One aspartate on this EthD family reductase, from an Alphaproteobacteria bacterium, lies among nonpolar side chains where helices meet strands. An 81-residue minibinder is modelled against that surface. All structures and outcomes here come from prediction, with nothing measured at the bench.

Target: MDHAKPQGKHMFKAIFALRRKPGMSQAEFRDFWLNDHAPKVAKIPGLRKYVVDIARDEEADRRVDGYATVWFDDQAAFQAGFGGDYARTEVLPNNANFNRMDEILTLDVTEHVIR

Starting binder: MSPEEKLEVLAIIKEIMKEAYEKAKAEAEAKYQEAKESGDKERAARLLSLTKDIIAFFMLFIIYMNFLRQEVEEELAAENQ

Predicted starting complex, target first:
Amino acid sequence: MDHAKPQGKHMFKAIFALRRKPGMSQAEFRDFWLNDHAPKVAKIPGLRKYVVDIARDEEADRRVDGYATVWFDDQAAFQAGFGGDYARTEVLPNNANFNRMDEILTLDVTEHVIR
Amino acid sequence: MSPEEKLEVLAIIKEIMKEAYEKAKAEAEAKYQEAKESGDKERAARLLSLTKDIIAFFMLFIIYMNFLRQEVEEELAAENQ
């Protein structure tokens, strides 16, 4: 019997590293992201999976306060979702409310599940 | 153009776009406050929409710029192998 995982479709996966706005507490950053921003991101057309990881430290000044990871079928689907009317109107402007957009780090990645 | 020269050009472009974004956003926000104080609700609404467009455009630019930089960095790494 073959226990190998099914040969998966190669998803487009990108990771965004976000830094909170000056003067914003870590709790305010976390609460805004999870309660306001993330529900809007979750509705982007073509988005298959969305994970938010936020640093546990409450008051530390960090270069990165959290990560957003997104999965789409391919790069074209990502561009259509993030560049589409919904995202441009409801999602992308919201970044100015809680993170430093010019300091966002972005990386598209290959995913390697070890365990 | 070498991958090193491409990275330098991309950094210059990003700085110019950041400066343009900050200026455009600040001007739109100032005009919004003026419209709000004068009670011009329709102009205030248009200025809010403009501000949203400015922010969305800059966010898309940052995303695209980051992907381009990653492609150039991969090109540079391949040359060093």
């Amino acid at each position: 019997m073959d226990h190998a995982k099914p040969q998966g479709k190669h998803m487009f996966k990108a990771i965004f590293a976000l830094r909170r706005k000056p003067g914003m507490s870590q709790a305010e950053f976390r609460d805004f992201w999870l309660n306001d921003h993330a529900p809007k991101v979750a509705k982007i057309p073509g988005l298959r999976k969305y994970v938010v990881d936020i640093a546990r430290d409450e008051e530390a000044d960090r270069r990165v306060d959290g990560y957003a990871t997104v999965w789409f079928d391919d790069q074209a689907a990502f561009q259509a979702g993030f560049g589409g009317d919904y995202a441009r109107t409801e999602v992308l402007p919201n970044n100015a409310n809680f993170n430093r957009m010019d300091e966002i780090l972005t990386l598209d990645v290959t995913e390697h599940v070890i365990r | 153009m070498s991958p090193e020269e491409k990275l330098e050009v991309l950094a210059i472009i990003k700085e110019i776009m950041k400066e343009a974004y900050e200026k455009a956003k600040a001007e739109a926000e100032a005009k919004y406050q003026e419209a709000k104080e004068s009670g011009d609700k329709e102009r205030a609404a248009r200025l809010l929409s403009l501000t949203k467009d400015i922010i969305a455009f800059f966010m898309l630019f940052i995303i695209y710029m980051n992907f381009l930089r990653q492609e150039v960095e991969e090109e540079l790494a391949a040359e060093n192998q």

The aspartate is the target's D102. Mutations are always in the binder, and the residues they touch belong to the target. Each variant is compared with the parent, the best design so far.

## Variant 1

Does I55V+F58H+I63M make the predicted association less stable? I55 rests on P93, A96 and M101, F58 on M101 and D102, and I63 on F16 and F78.

Result: Yes, less stable. V55 and M63 keep their partners, and M63 also reaches F82. H58 hydrogen-bonds to D102 but leaves M101, while binder K18 loses its D102 salt bridge. Those losses may outweigh the gains.

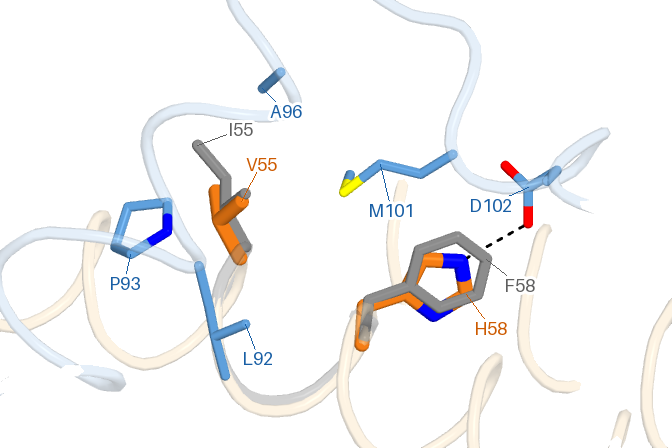
I55V and F58H near target P93, M101 and D102, with old side chains gray, new ones orange and the target blue. In every panel, a dashed line is a polar contact in that particular model; the text follows the consensus of the predictions, so the two can differ.

## Variant 2

Going by the prediction, would I regret ordering L60F+N66Q+F67I? L60 touches G83, R88 and L92, and N66 hydrogen-bonds to T106 and the I104 backbone. F67 contacts F12, A14, F78, T106 and D108.

Result: Probably; predicted binding gets much worse. F60 loses G83, Q66 only grazes the target, and I67 makes no lasting contact. Losing both aromatic packing and hydrogen bonds likely loosens this end of the interface.

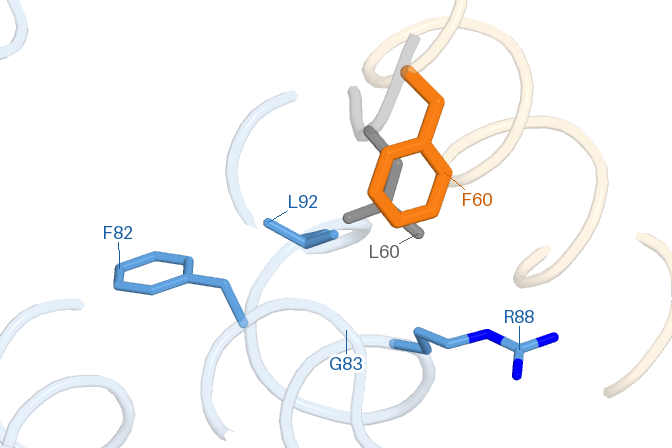
L60F beside target G83, R88 and L92.

## Variant 3

Does predicted binding rise after Y21V+K52L+N66H? Y21 leans on M101 and K52 on P93, while N66 bonds to I104 and T106.

Result: No, it falls sharply. The binder cannot be placed reliably, so there are no new contacts to explain why.

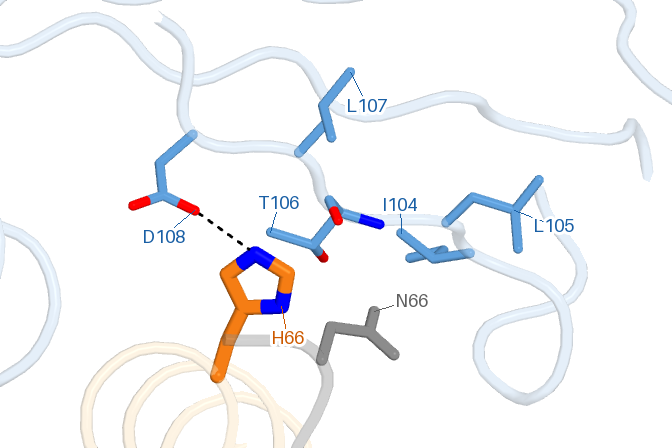
N66H beside target I104, L105 and T106.

## Variant 4

Is the binder predicted to bind better with E27K+T51V+M65H? None of these residues holds a regular contact with the target.

Result: Yes, better, and this becomes the parent. The replacements stay off the target too, so contacts don't explain the gain.

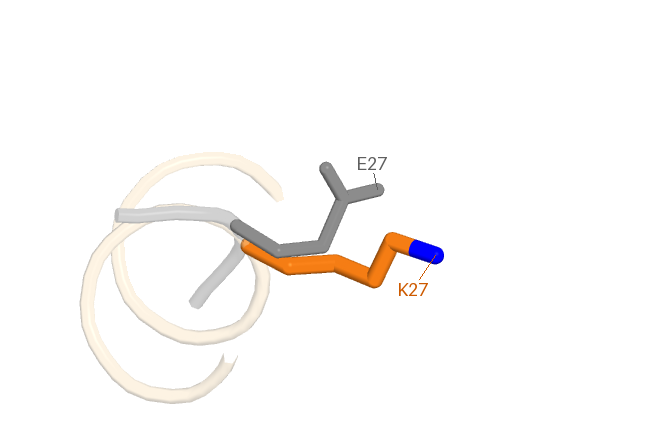
E27K, with no target residue close enough to draw.

## Variant 5

Would K14E+F58D+I63M disrupt modelled binding? K14 hydrogen-bonds to the D102 backbone, F58 covers M101 and D102, and I63 sits against F16 and F78.

Result: Yes, severely. No dependable binding geometry emerges. Placing acidic side chains near D102 plausibly causes repulsion.

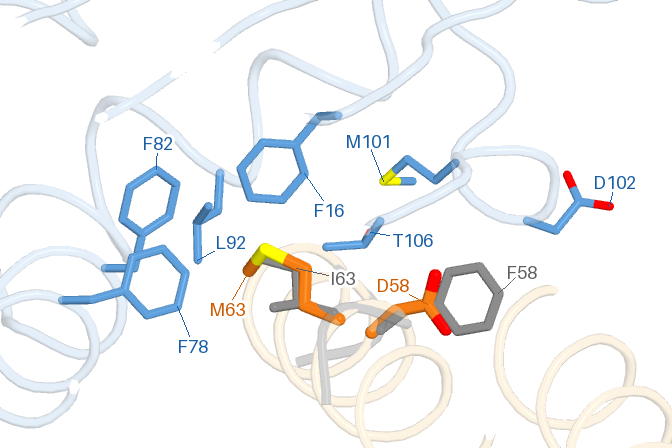
I63M and F58D laid onto the parent's pose, near target F16, F78, M101 and D102.

## Variant 6

Does D53G+L68G+E71K make the computed association less stable? All three sit on the binder's second helix without persistent target contacts.

Result: No, it becomes more stable, and these mutations join the parent. The new residues also stay clear of the target, but binder L60 picks up G83, a contact the starting design had too. Glycine usually destabilizes helices, so the cause is unclear.

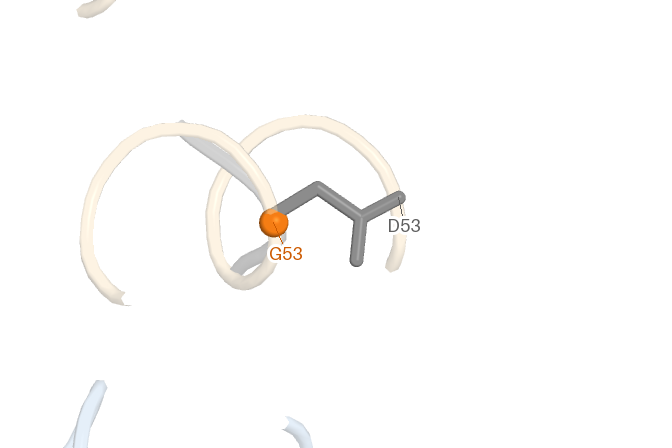
D53G, with no target residue within drawing range.

## Variant 7

Is Y21V+F58R+M59T an order the model says I'd regret? Y21 and F58 both touch M101, F58 also meets D102, and M59 nestles among L92, N95, M101 and I104.

Result: Probably; predicted binding is far worse, and the binder's placement is uncertain. Arginine could pair with D102, but removing so much nonpolar surface around M101 may cost more.

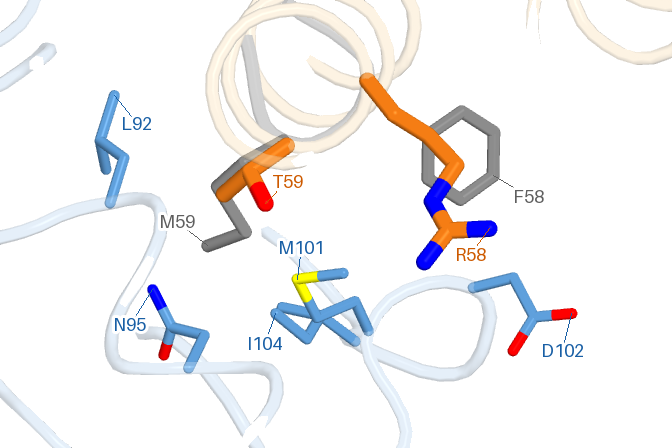
M59T and F58R near target L92, M101, D102 and I104.

## Variant 8

Does computed binding rise after K14R+F58I+N66R? K14 bonds to the D102 backbone, F58 lies over M101 and D102, and N66 bonds to I104 and T106.

Result: No, it drops steeply. R14 and I58 lose their hold, and R66 lies against L105 and T106 without asparagine's hydrogen bonds. Keeping charge or greasiness seems insufficient when shape changes.

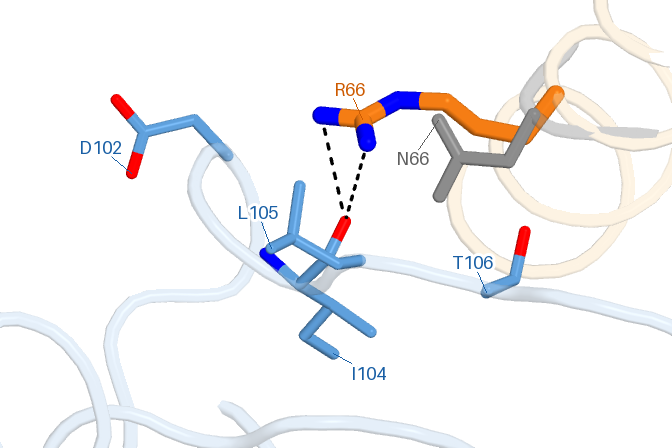
N66R beside target I104, L105 and T106.

## Variant 9

Does the modelled binder do better with I55A+I62A+F67L? I55 touches P93, A96 and M101, I62 touches D102, and F67 spans the patch around F12 and F78.

Result: No, predicted binding is much worse. A55 keeps only P93, A62 just brushes M101, and L67 keeps only T106 and D108. Binder K14 also loses its hydrogen bond. The smaller side chains probably leave gaps.

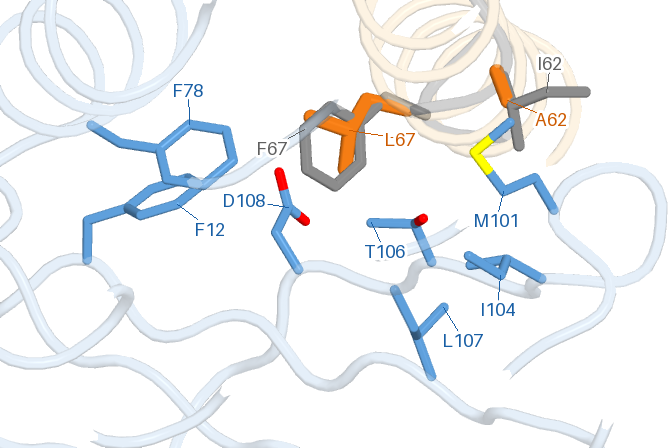
F67L and I62A near target F12, F78, M101 and T106.

## Variant 10

Would K18R+K52I+A56D disrupt predicted binding? K18 forms a salt bridge with D102, K52 touches P93, and A56 fits against R88 and P93.

Result: Yes, badly. I52 keeps P93 and D56 gains a salt bridge to R88, but R18 lacks the D102 bridge and binder L60 loses G83. Aspartate may crowd a spot sized for alanine.

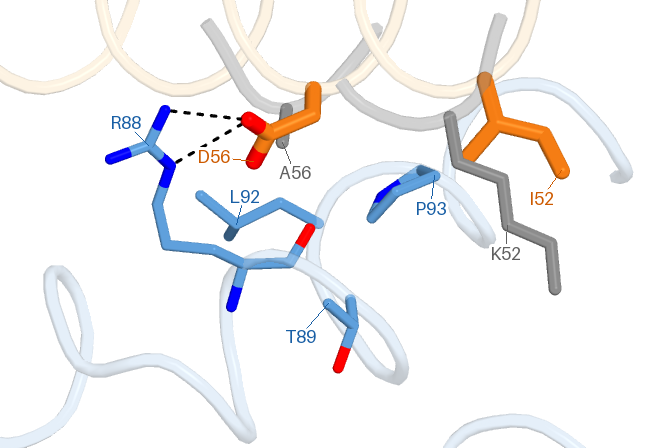
A56D and K52I near target R88 and P93.

## Variant 11

Does V9A+K25H+Y64G make the modelled association less stable? V9 is off the interface, K25 skims A96, and Y64 rests on Q79 in this parent.

Result: No, stability is about the same, and the parent stays. None of the replacements holds the target, suggesting the Q79 contact is dispensable.

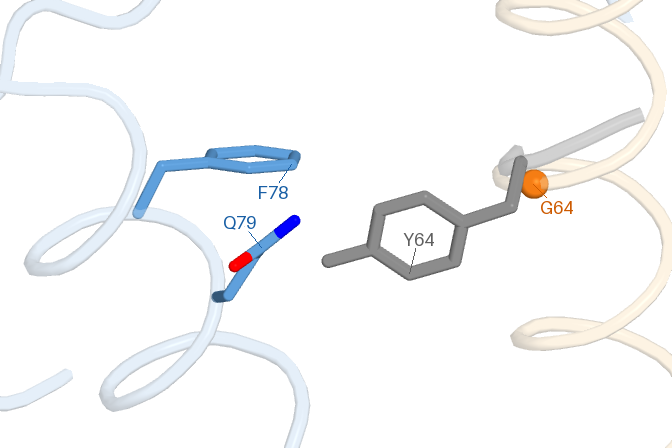
Y64G near target F78 and Q79.

## Variant 12

On predicted binding, would I regret I55V+A56D+F67M? I55 and A56 flank P93, A56 also meets R88, and F67 covers the F12 and F78 patch.

Result: Probably; it gets far worse. V55 keeps its contacts, but M67 loses A14 and D108. Again D56 bridges to R88 while binder L60 leaves G83, hinting that the aspartate shifts the helix.

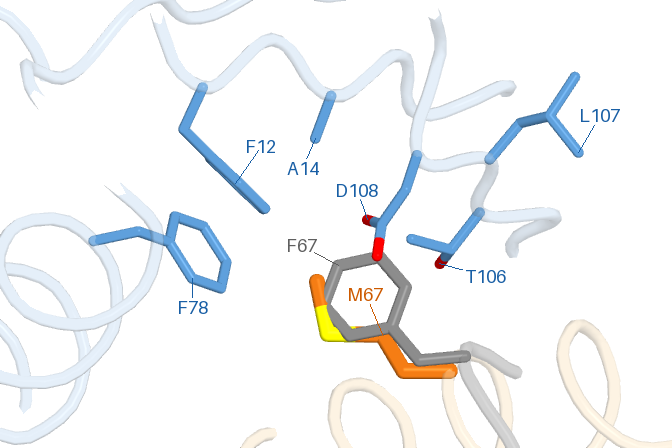
F67M beside target F12, A14, F78 and D108.

## Variant 13

Does modelled binding rise after I55F+A56L+Q70R? I55 and A56 sit against P93, while Q70 touches L107 and hydrogen-bonds to D108's backbone and side chain.

Result: No, it plunges, with no trustworthy placement. Extra bulk around P93 could prevent seating, though losing Q70's bonds may also matter.

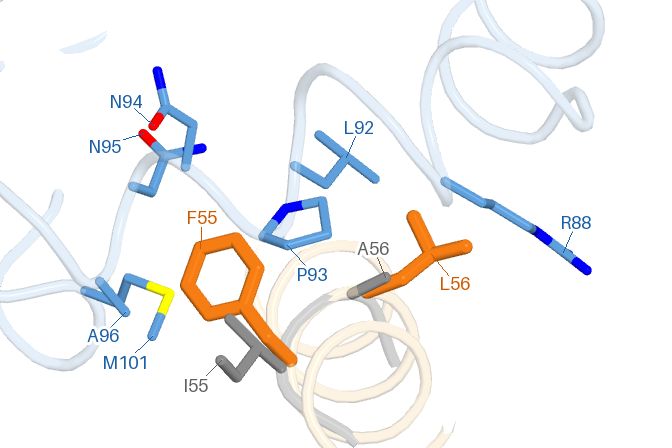
I55F and A56L laid onto the parent's pose, near target R88, P93, A96 and M101.

## Variant 14

Is binding expected to be better with A56M+F58Y+N66F? A56 touches R88 and P93, F58 touches M101 and D102, and N66 bonds to I104 and T106.

Result: No, predicted binding is far worse, and the model settles on no clear arrangement. Every replacement is larger, and phenylalanine cannot make asparagine's hydrogen bonds; either could contribute.

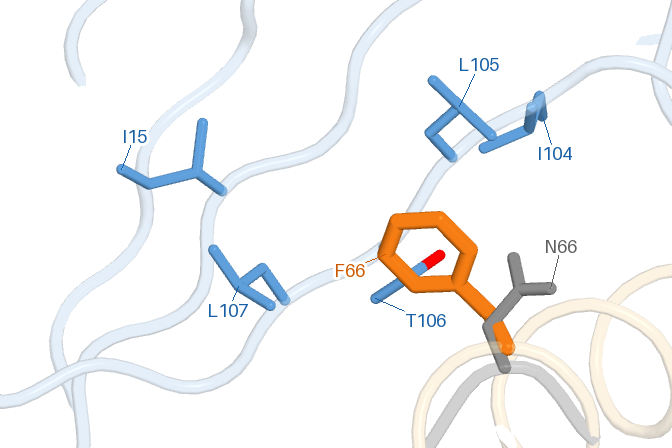
N66F laid onto the parent's pose, beside target I104, L105 and T106.

## Variant 15

Would K25R+L60R+Y64P disrupt computed binding? K25 grazes A96, L60 lies against G83, R88 and L92, and Y64 touches Q79.

Result: Yes, heavily. R60 brings positive charge close to R88, and P64 leaves Q79. Binder I63 loses F78 and N66 loses T106. Repulsion and a proline-distorted helix are both plausible causes.

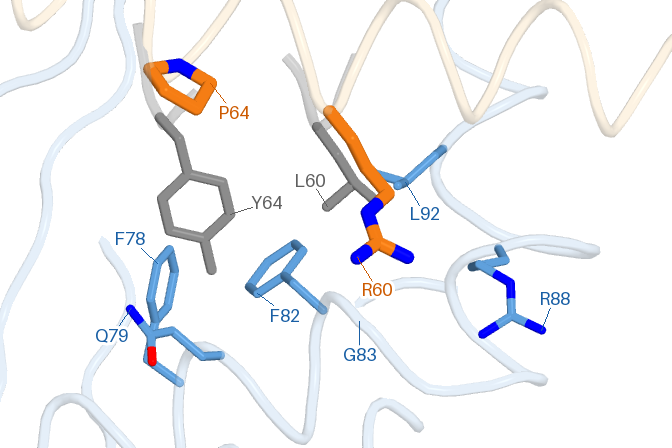
L60R and Y64P near target Q79, G83, R88 and L92.

## Variant 16

Does S2T+E42K+Y64K make the predicted association less stable? Only Y64 has a regular partner, Q79.

Result: No, stability is about the same, so the parent is kept. The new residues stay off the target, and Q79 again looks optional.

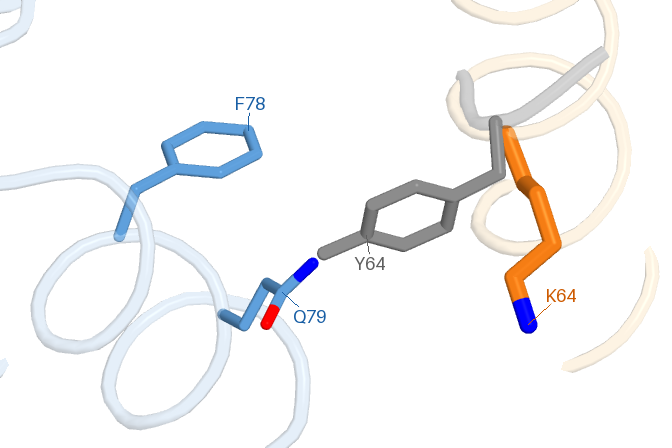
Y64K near target F78 and Q79.

## Variant 17

Do the predictions say I'd regret K52L+I55T+Y64V? K52 touches P93, I55 touches P93, A96 and M101, and Y64 touches Q79.

Result: Probably; predicted binding gets worse. L52 keeps P93, but T55 loses A96, V64 leaves Q79, and binder L60 loses G83. Since position 64 tolerates glycine and lysine, polar threonine on a nonpolar patch is a reasonable suspect.

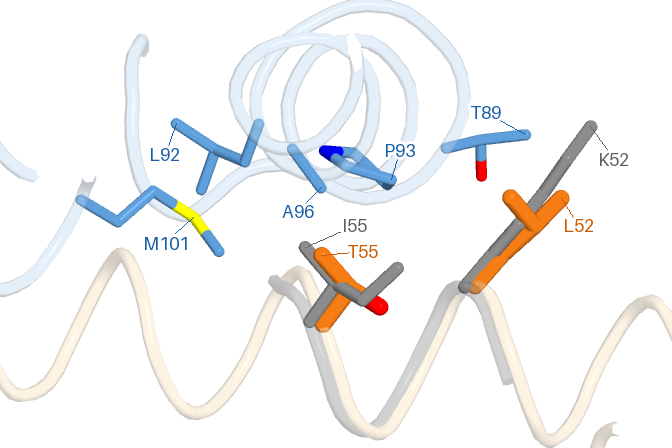
I55T and K52L near target P93, A96 and M101.

## What this target wants

The best design is variant 6, carrying E27K+T51V+D53G+M65H+L68G+E71K. It is predicted to bind better than the start, with a confidently modelled interface.

Final binder: MSPEEKLEVLAIIKEIMKEAYEKAKAKAEAKYQEAKESGDKERAARLLSLVKGIIAFFMLFIIYHNFGRQKVEEELAAENQ

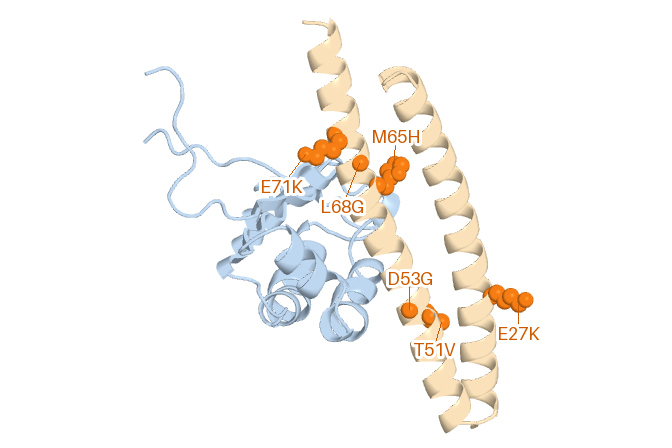
The final complex, with the target pale blue, the binder pale orange and changed side chains as orange spheres.

Mutations always come in threes, so individual preferences are inferences. Both gains come from positions without steady target contacts.

The predictions favor keeping the binder's nonpolar face: aromatic F67 and branched I63 against the target's phenylalanines, M59 and L60 on L92, and I55, F58 and Y21 around M101. Position 56 appears to suit a small alanine between target R88 and P93.

They also favor the existing polar partners: binder K14 and K18 for target D102, with I62 packed alongside, N66 for I104 and T106, and Q70 for D108. Binder position 64 is more forgiving.

The predictions argue against acids near target D102, positive charge beside R88, extra bulk against P93, smaller replacements for binder F67, and proline within the binding helix. A new salt bridge or hydrogen bond never makes up for the changes that accompany it here.